Ranking minibinder variants against the CutC protein

The target is PF03932 family protein CutC.

Target sequence: MKKLEIACFTNASIQIAFENGADRIELCDQMEVGGTTPSIEMVKFASKFNIPKYIMIRPRGGNFIYSDVEFQIMKKSILEFKNQNINGFVFGLLTEDFQVDIAKNKELIQLAHPLPCTFHRAFDQVIEVQQALEDCISCGFENILTSGTKKTALEGKEFIKDLIQQANNRIIIMPGGGVRSSNIEELNSFVNSNWYHSAAITDGYEIANTEEIQNLKQKLHA

Starting binder: ETFWEKNARILARALREFERRFVRERGGRLTRAERREMLRQMAEIARRFIGLVLREAAGEEMDPQQ

Predicted complex (target, then binder):
């Protein structure tokens, strides 16, 4: 049915997401900047759980325009984590013109092959959304994580719906950004995506909430 | 080249490229309704770009995984 990805910033969130029916987890460090490349120790911990695992490849907070040195760091991270029991990668590189950096994103996708890749919330900073969608498809991404260019997916739901229509099943448009059980029914009834992304954090701490994940799953299957 | 001159050039290029694609996809000529839609989308591109430039100039982080 509809699927739920949980962003995990701690080992506790990995276990909670697995135990409460998440369909996939995204492994990150540094919640305060929205997620960076996790430690190898976190990835090894996650390998104990039989759940699909996508790894954030983001060397720092801030913008998504990377120097050559930073790009080399991203490539090394992909090569290192491919040797672990993981199932995909998450990244998104932009040009100084706020366009999808097709060449660099394709290079990372080739390094990740055959593992699928998600283009993350850098998508919400592109200068032109319709062309960026086509660029992500041409690069070979499996998913785009987007809030529809707004702060939250609920606020961006009209853009998300338009993107799903334009995508025409060539790529998965995964709403994320403030997705919670309090808004997911309204969001889903409007955009009707197959995948949703949430950190499931309800109390300002870095740990996904058990009841929140359960409520998200229930409302996606209601 | 100043910060604003660079960004003005980037925006102008993005709008020109968008217009050329939009017209080409529709056979080189636009109906009145299609022209109105093109202009609406070009206005949206401009609003987004200006917003991105202003946030970057202010040092704002747009990372809402909260």
């Amino acid at each position: 049915m509809k699927k739920l990805e949980i962003a995990c910033f701690t080992n506790a969130s990995i276990q909670i997401a697995f135990e409460n029916g998440a369909d996939r987890i995204e492994l990150c460090d540094q919640m305060e900047v929205g997620g960076t490349t996790p430690s190898i120790e976190m990835v090894k911990f996650a390998s104990k759980f039989n759940i699909p695992k996508y790894i954030m490849i983001r060397p720092r907070g801030g913008n998504f325009i990377y120097s050559d040195v930073e790009f080399q760091i991203m490539k090394k991270s992909i090569l290192e984590f491919k040797n672990q029991n993981i199932n995909g990668f998450v990244f998104g590189l932009l040009t100084e013109d706020f366009q999808v950096d097709i060449a660099k994103n394709k290079e990372l996708i080739q390094l990740a092959h055959p593992l699928p890749c998600t283009f993350h919330r850098a998508f919400d900073q592109v200068i032109e959304v319709q062309q960026a969608l086509e660029d992500c498809i041409s690069c070979g991404f499996e998913n785009i994580l987007t809030s529809g260019t707004k702060k939250t997916a609920l606020e961006g739901k009209e853009f998300i719906k338009d993107l799903i229509q334009q995508a025409n099943n060539r790529i998965i448009i995964m709403p994320g950004g403030g997705v919670r059980s309090s808004n997911i029914e309204e969001l889903n009834s409007f955009v009707n995506s197959n995948w949703y992304h949430s950190a499931a954090i309800t109390d300002g701490y870095e740990i996904a909430n058990t009841e929140e994940i359960q409520n998200l799953k229930q409302k996606l299957h209601a | 080249e100043t910060f604003w001159e660079k960004n003005a050039r980037i925006l102008a290029r993005a709008l020109r490229e968008f217009e050329r694609r939009f017209v080409r996809e529709r056979g080189g000529r636009l109906t009145r309704a299609e022209r109105r839609e093109m202009l609406r989308q070009m206005a949206e591109i401009a609003r987004r770009f200006i917003g991105l430039v202003l946030r970057e100039a202010a040092g704002e982080e747009m990372d809402p995984q909260q």

All structures and binding outcomes here are computed predictions, with no affinity measurements behind them.

In step 1, R48Y with Q66D is predicted to reduce affinity compared with the starting design. Binder Arg48, in helix 2, hydrogen bonds to the backbone of target Asp124 and Val126 and rests on Thr149, while binder Gln66, at the end of the tail, only grazes target Arg180. The variant cannot be placed reliably on the target. Tyrosine plausibly cannot replace arginine's spread of hydrogen bond donors, though Q66D may contribute. The start remains the running best.

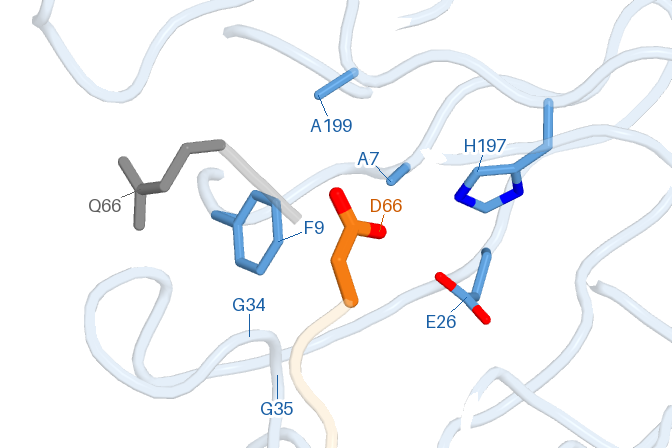
Q66D laid onto the earlier pose near target Phe9, Glu26 and His197, with the old side chain gray, the new one orange and target residues blue. The close-ups each come from a single predicted structure, whose polar contacts are dashed; the discussion ignores those that don't recur across predictions.

According to the prediction, step 2's E17Y and P64W variant binds about as well as the running best. Binder position 17, in helix 1, goes from brushing target Gln99 to having no stable contact. In the tail, Trp64 keeps proline's contact with target Arg121, adds packing on Val33, Gly34 and Phe64, and hydrogen bonds to the Val33 backbone. The added contacts bring no clear benefit, and neither edit is kept.

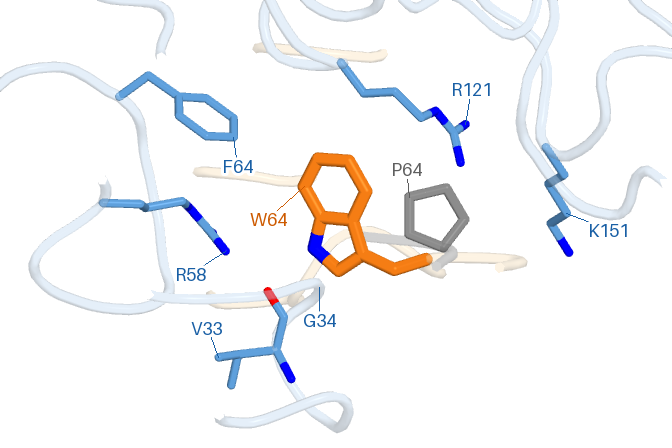
P64W beside target Val33, Gly34, Phe64 and Arg121.

In step 3, L52N with P64A appears strongly beneficial to predicted binding. Binder Asn52, in helix 2, sits against target Phe98 and Gln125 as leucine does, but its amide also hydrogen bonds to the Gln125 backbone. Where Pro64 simply leans on target Arg121, Ala64 forms backbone hydrogen bonds with Gly34 and Arg121 and nestles among target Met56, Arg58, Phe64 and His120. Replacing proline frees a backbone NH and relaxes the chain, which probably helps the tail settle. The edits share the credit, and both enter the running best.

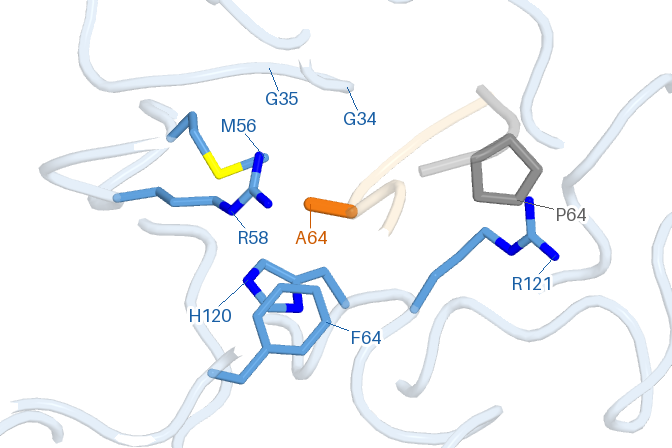
P64A, with the old binder laid onto the new pose, among target Gly34, Met56, Arg58 and Arg121.

Step 4 evaluates K6H with N52H, which neither helps nor hurts modelled binding. In helix 1, binder Lys6 forms a salt bridge with target Glu96, which His6 hardly reaches. Binder His52 reproduces asparagine's packing and its hydrogen bond to the target Gln125 backbone. This suggests that either polar side chain can serve and that the salt bridge is dispensable. The running best is unchanged.

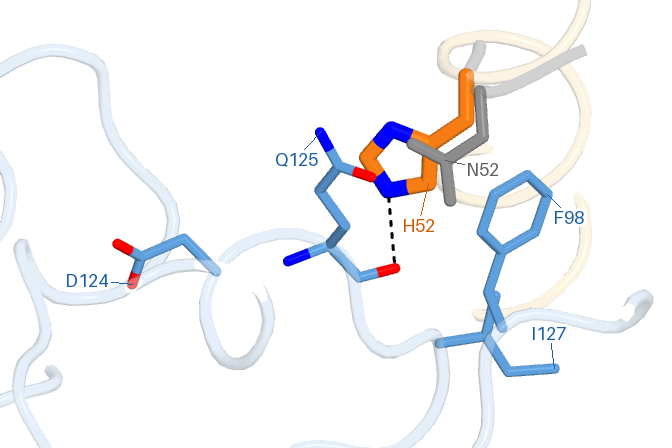
N52H beside target Phe98 and Gln125.

Step 5 examines R48Y with R55E, and the result is a large predicted loss relative to the running best. The edits remove binder Arg48, with its bonds to the target backbone and packing on Ile127 and Thr149, and reverse the charge of Arg55, which skims target Gln125. No dependable pose emerges, and both are dropped. R48Y has now lost with different partners, which casts suspicion on it without isolating it.

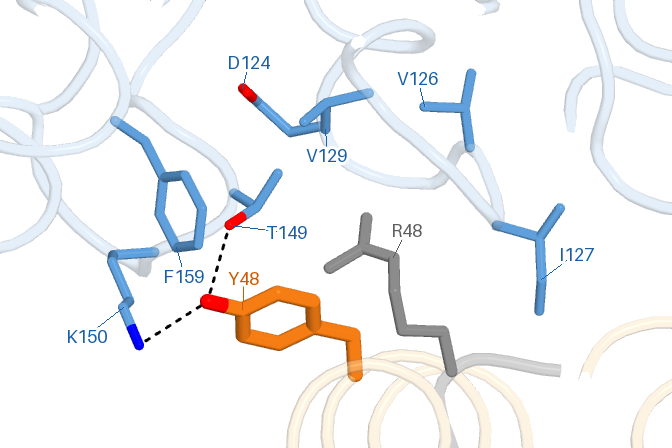
R48Y near target Asp124, Val126, Ile127 and Thr149.

In step 6, E61L with Q66I is predicted to reduce affinity compared with the running best. Binder Glu61 touches target Val33 and hydrogen bonds to the Gly62 backbone, whereas Leu61 finds no lasting partner. Binder Ile66 retains packing on target Phe9 and Met31 and the backbone bond to Gly178, but loses the bonds to Met31 and Gly177. Hydrocarbon side chains seem a poor match for these exposed loop backbones. Neither edit is kept.

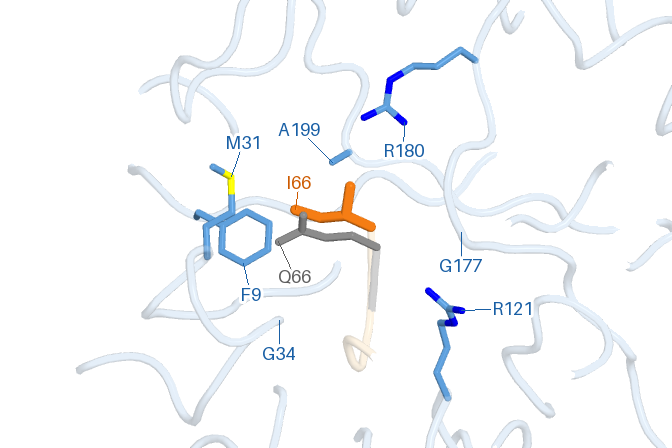
Q66I near target Phe9, Met31 and Gly177.

According to the prediction, step 7's V53G and A64Q variant binds far worse than the running best. Its placement is too uncertain to show new contacts. Binder Val53 scarcely meets target Phe98, but glycine could destabilize helix 2. Glutamine may also disturb the close backbone pairing of binder Ala64 with target Gly34 and Arg121. The larger tryptophan is tolerated in step 2, but only relative to proline, which also lacks that pairing. Both edits are discarded.

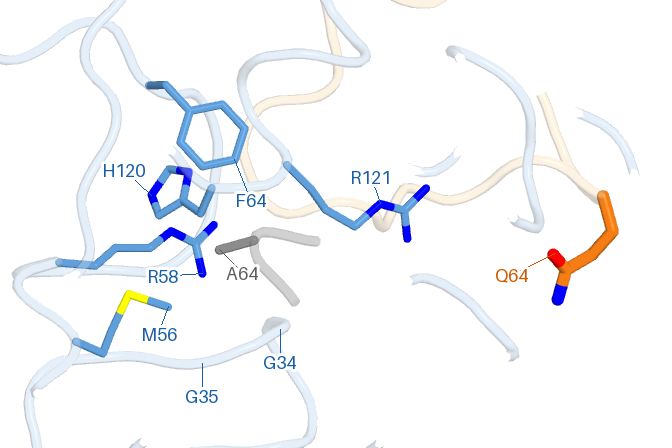
A64Q laid onto the earlier pose among target Gly34, Met56, His120 and Arg121.

In step 8, E17I with F49V appears highly detrimental to predicted binding. Binder Glu17 lies near target Asp97, so removing its charge might ease repulsion. Binder Phe49, however, lays its ring from helix 2 against target Asp97 and Phe98, and valine is shorter and less suited to a helix. Lost packing is a reasonable guess, although there is no trustworthy pose to check. The running best stands.

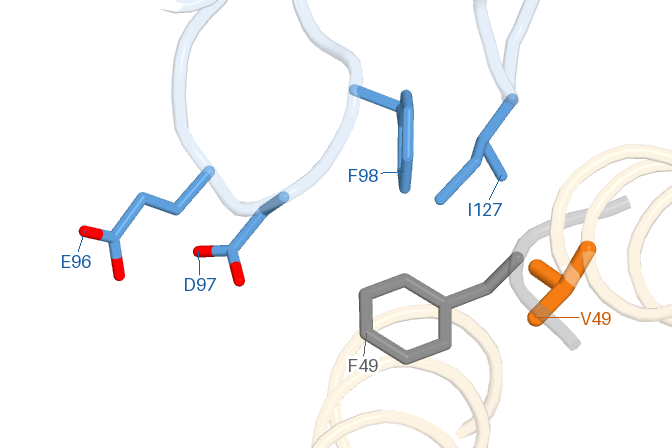
F49V beside target Asp97, Phe98 and Ile127.

Step 9 evaluates I10W with D63L, which helps modelled binding. In helix 1, binder Trp10 covers target Glu96 and Asp97, as isoleucine does. In the tail, Asp63 makes only glancing contact with target Gly34, Phe64 and Arg121, while Leu63 settles against Gly34. A nonpolar group may be easier to lay on that glycine than a carboxylate, which must shed water, but the effects are not separated. Both edits are carried forward.

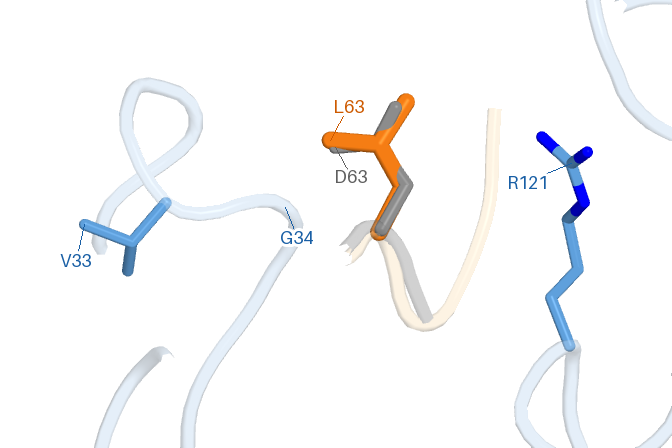
D63L beside target Val33, Gly34 and Arg121.

Step 10 examines F18R with L63A, and the computed result is a large loss relative to the running best. Binder Phe18, in helix 1, rests against target Glu128, whereas Arg18 pairs with Asp97, and binder Ala14 loses its contact with that aspartate. Shortening binder Leu63 loosens its packing on target Gly34. The new salt bridge apparently cannot repay the lost packing, and neither edit is kept.

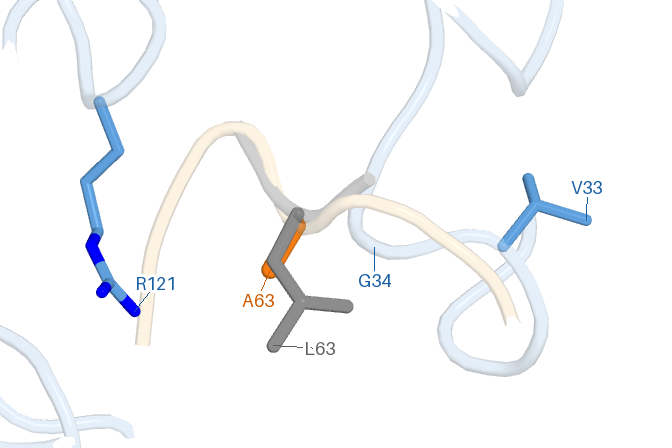
L63A near target Val33, Gly34 and Arg121.

In step 11, N52A with L63I is predicted to reduce affinity sharply compared with the running best. Binder Ala52 still touches target Phe98 but loses both the packing and the hydrogen bond at Gln125. Binder Ile63 meets target Gly34 much as leucine does, while binder Phe18 slips off target Glu128. The contacts point toward position 52, consistent with histidine preserving that bond in step 4, though L63I is not cleared. The running best stays.

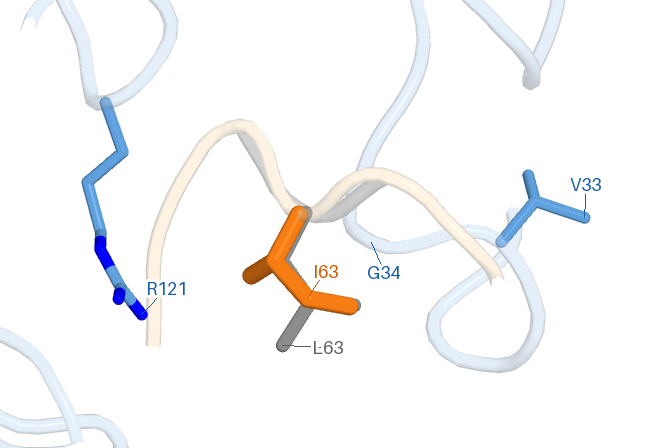
L63I beside target Val33, Gly34 and Arg121.

According to the prediction, step 12's M62L and L63Q variant binds much like the running best. Binder Leu62 keeps methionine's packing on target Gly62, Asn63 and Phe64 and its backbone bond to Arg58, and also reaches Gln125. Binder Gln63 has only a light touch on target Gly34, so leucine's packing there seems not to be essential, at least alongside M62L. Neither edit is adopted.

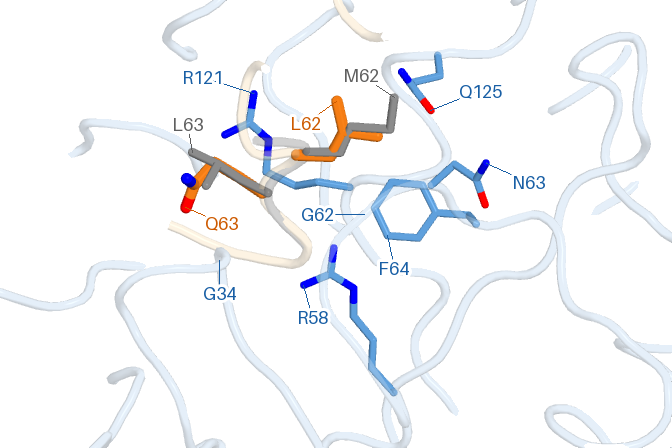
M62L and L63Q near target Gly34, Arg58, Phe64 and Gln125.

In step 13, W10I with E19R appears beneficial to predicted binding. The restored binder Ile10 contacts target Glu96 and Asp97 just as tryptophan does, and binder position 19, in helix 1, has no persistent target contact before or after. These contacts do not explain the gain. More positive charge might suit the acidic surface facing this helix, but that is conjecture. Both edits join the running best.

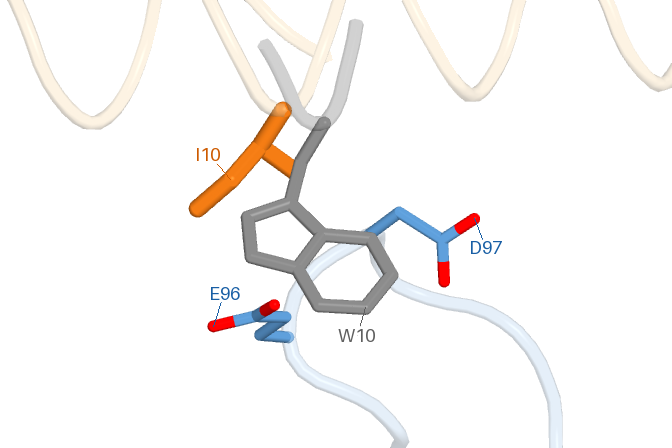
W10I beside target Glu96 and Asp97.

Step 14 evaluates E17Y with F18H, which badly hurts modelled binding. Binder Glu17 has no steady partner here, and Tyr17 merely brushes target Glu128. Binder His18 exchanges phenylalanine's packing on Glu128 for a hydrogen bond. Nearby contacts shift too, with binder Ile45 leaving target Ile127. As in step 10, a polar interaction seems a poor substitute for Phe18's packing, though neither step isolates it. Both edits are dropped.

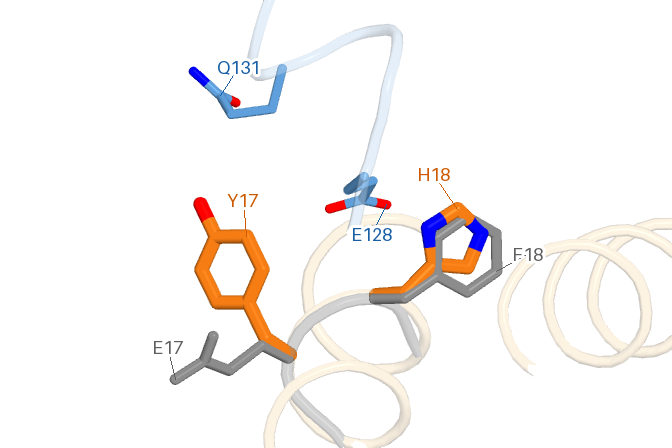
F18H and E17Y, with the old binder laid onto the new pose, near target Glu128 and Gln131.

Step 15 examines A14L with F49W, and the result is a large predicted loss relative to the running best. In helix 1, binder Leu14 adds target Ile127 to alanine's contact with Asp97, while binder Trp49 keeps phenylalanine's partners, target Asp97, Phe98 and Ile127. However, binder Ile10 and Phe18 both lose their packing. The added bulk probably wedges helix 1 out of position. The running best is unchanged.

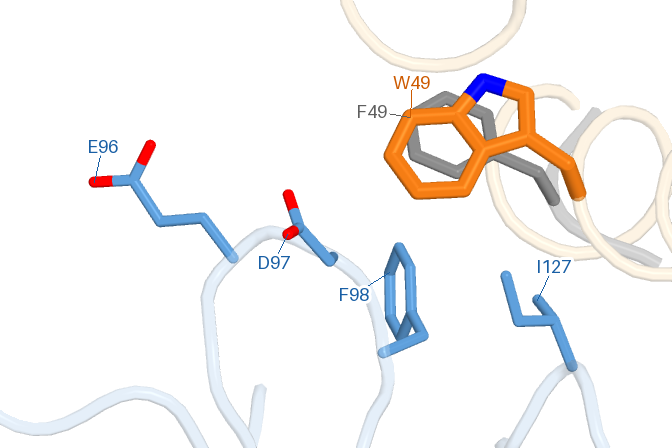
F49W against target Asp97, Phe98 and Ile127.

In step 16, M62H with A64D is predicted to reduce affinity compared with the running best. Binder His62 retains its packing and hydrogen bonds to target Gln125, but loses the backbone bond to Arg58. Binder Asp64 keeps a bond to target Arg121 while giving up the one to Gly34 and the packing on Met56, Arg58 and His120. Binder Gln65 and Gln66 also leave target Phe9. A carboxylate may fit poorly in alanine's niche and unsettle the tail. Neither edit is kept.

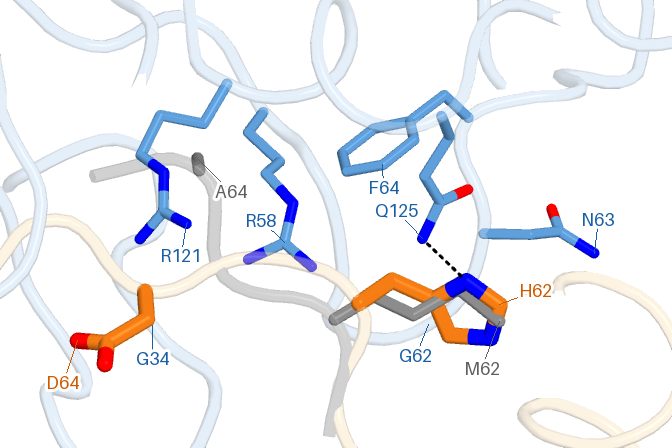
M62H and A64D near target Gly34, Arg58, Arg121 and Gln125.

The overall best is the step 13 design, which carries E19R, L52N, D63L and P64A and is predicted to bind far better than the start.

Final binder: ETFWEKNARILARALREFRRRFVRERGGRLTRAERREMLRQMAEIARRFIGNVLREAAGEEMLAQQ

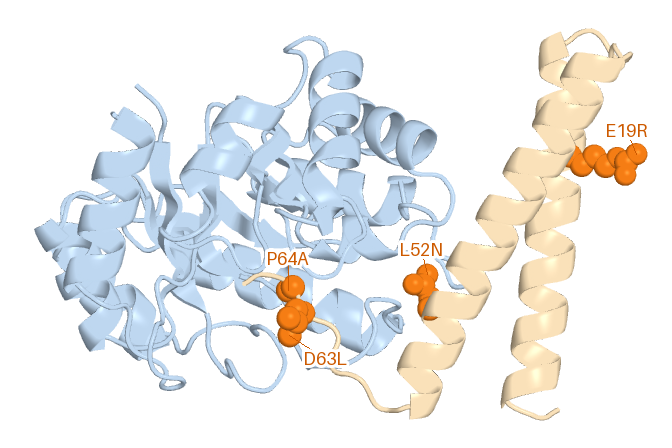
The final complex, with the target pale blue, the binder pale orange and side chains that differ from the start as orange spheres.

On the binder's helices, the predictions favor closely fitted nonpolar side chains, with Ile10, Ala14, Phe18, Ile45 and Phe49 covering the target loops around Asp97 and Ile127. Binder Arg13 and Arg21 add salt bridges to target Glu96 and Glu128. Arginine is favored at binder position 48, where it finally bonds to target Thr149, and asparagine or histidine at 52 to reach the target Gln125 backbone.

In the binder's tail, they favor Glu61, methionine or leucine at 62, leucine at 63 with some latitude, and a small Ala64 whose backbone can pair with the target. Binder Gln65, never varied, bonds to target Glu26, and Gln66 engages the target backbone at Met31 and Gly178.

Since the edits come in pairs, the cautions are inferences: avoid polar replacements for binder Phe18, tyrosine at 48, shrinking Phe49 or Asn52, enlarging 14 and 49 together, glutamine or aspartate at 64, and making both 61 and 66 hydrophobic.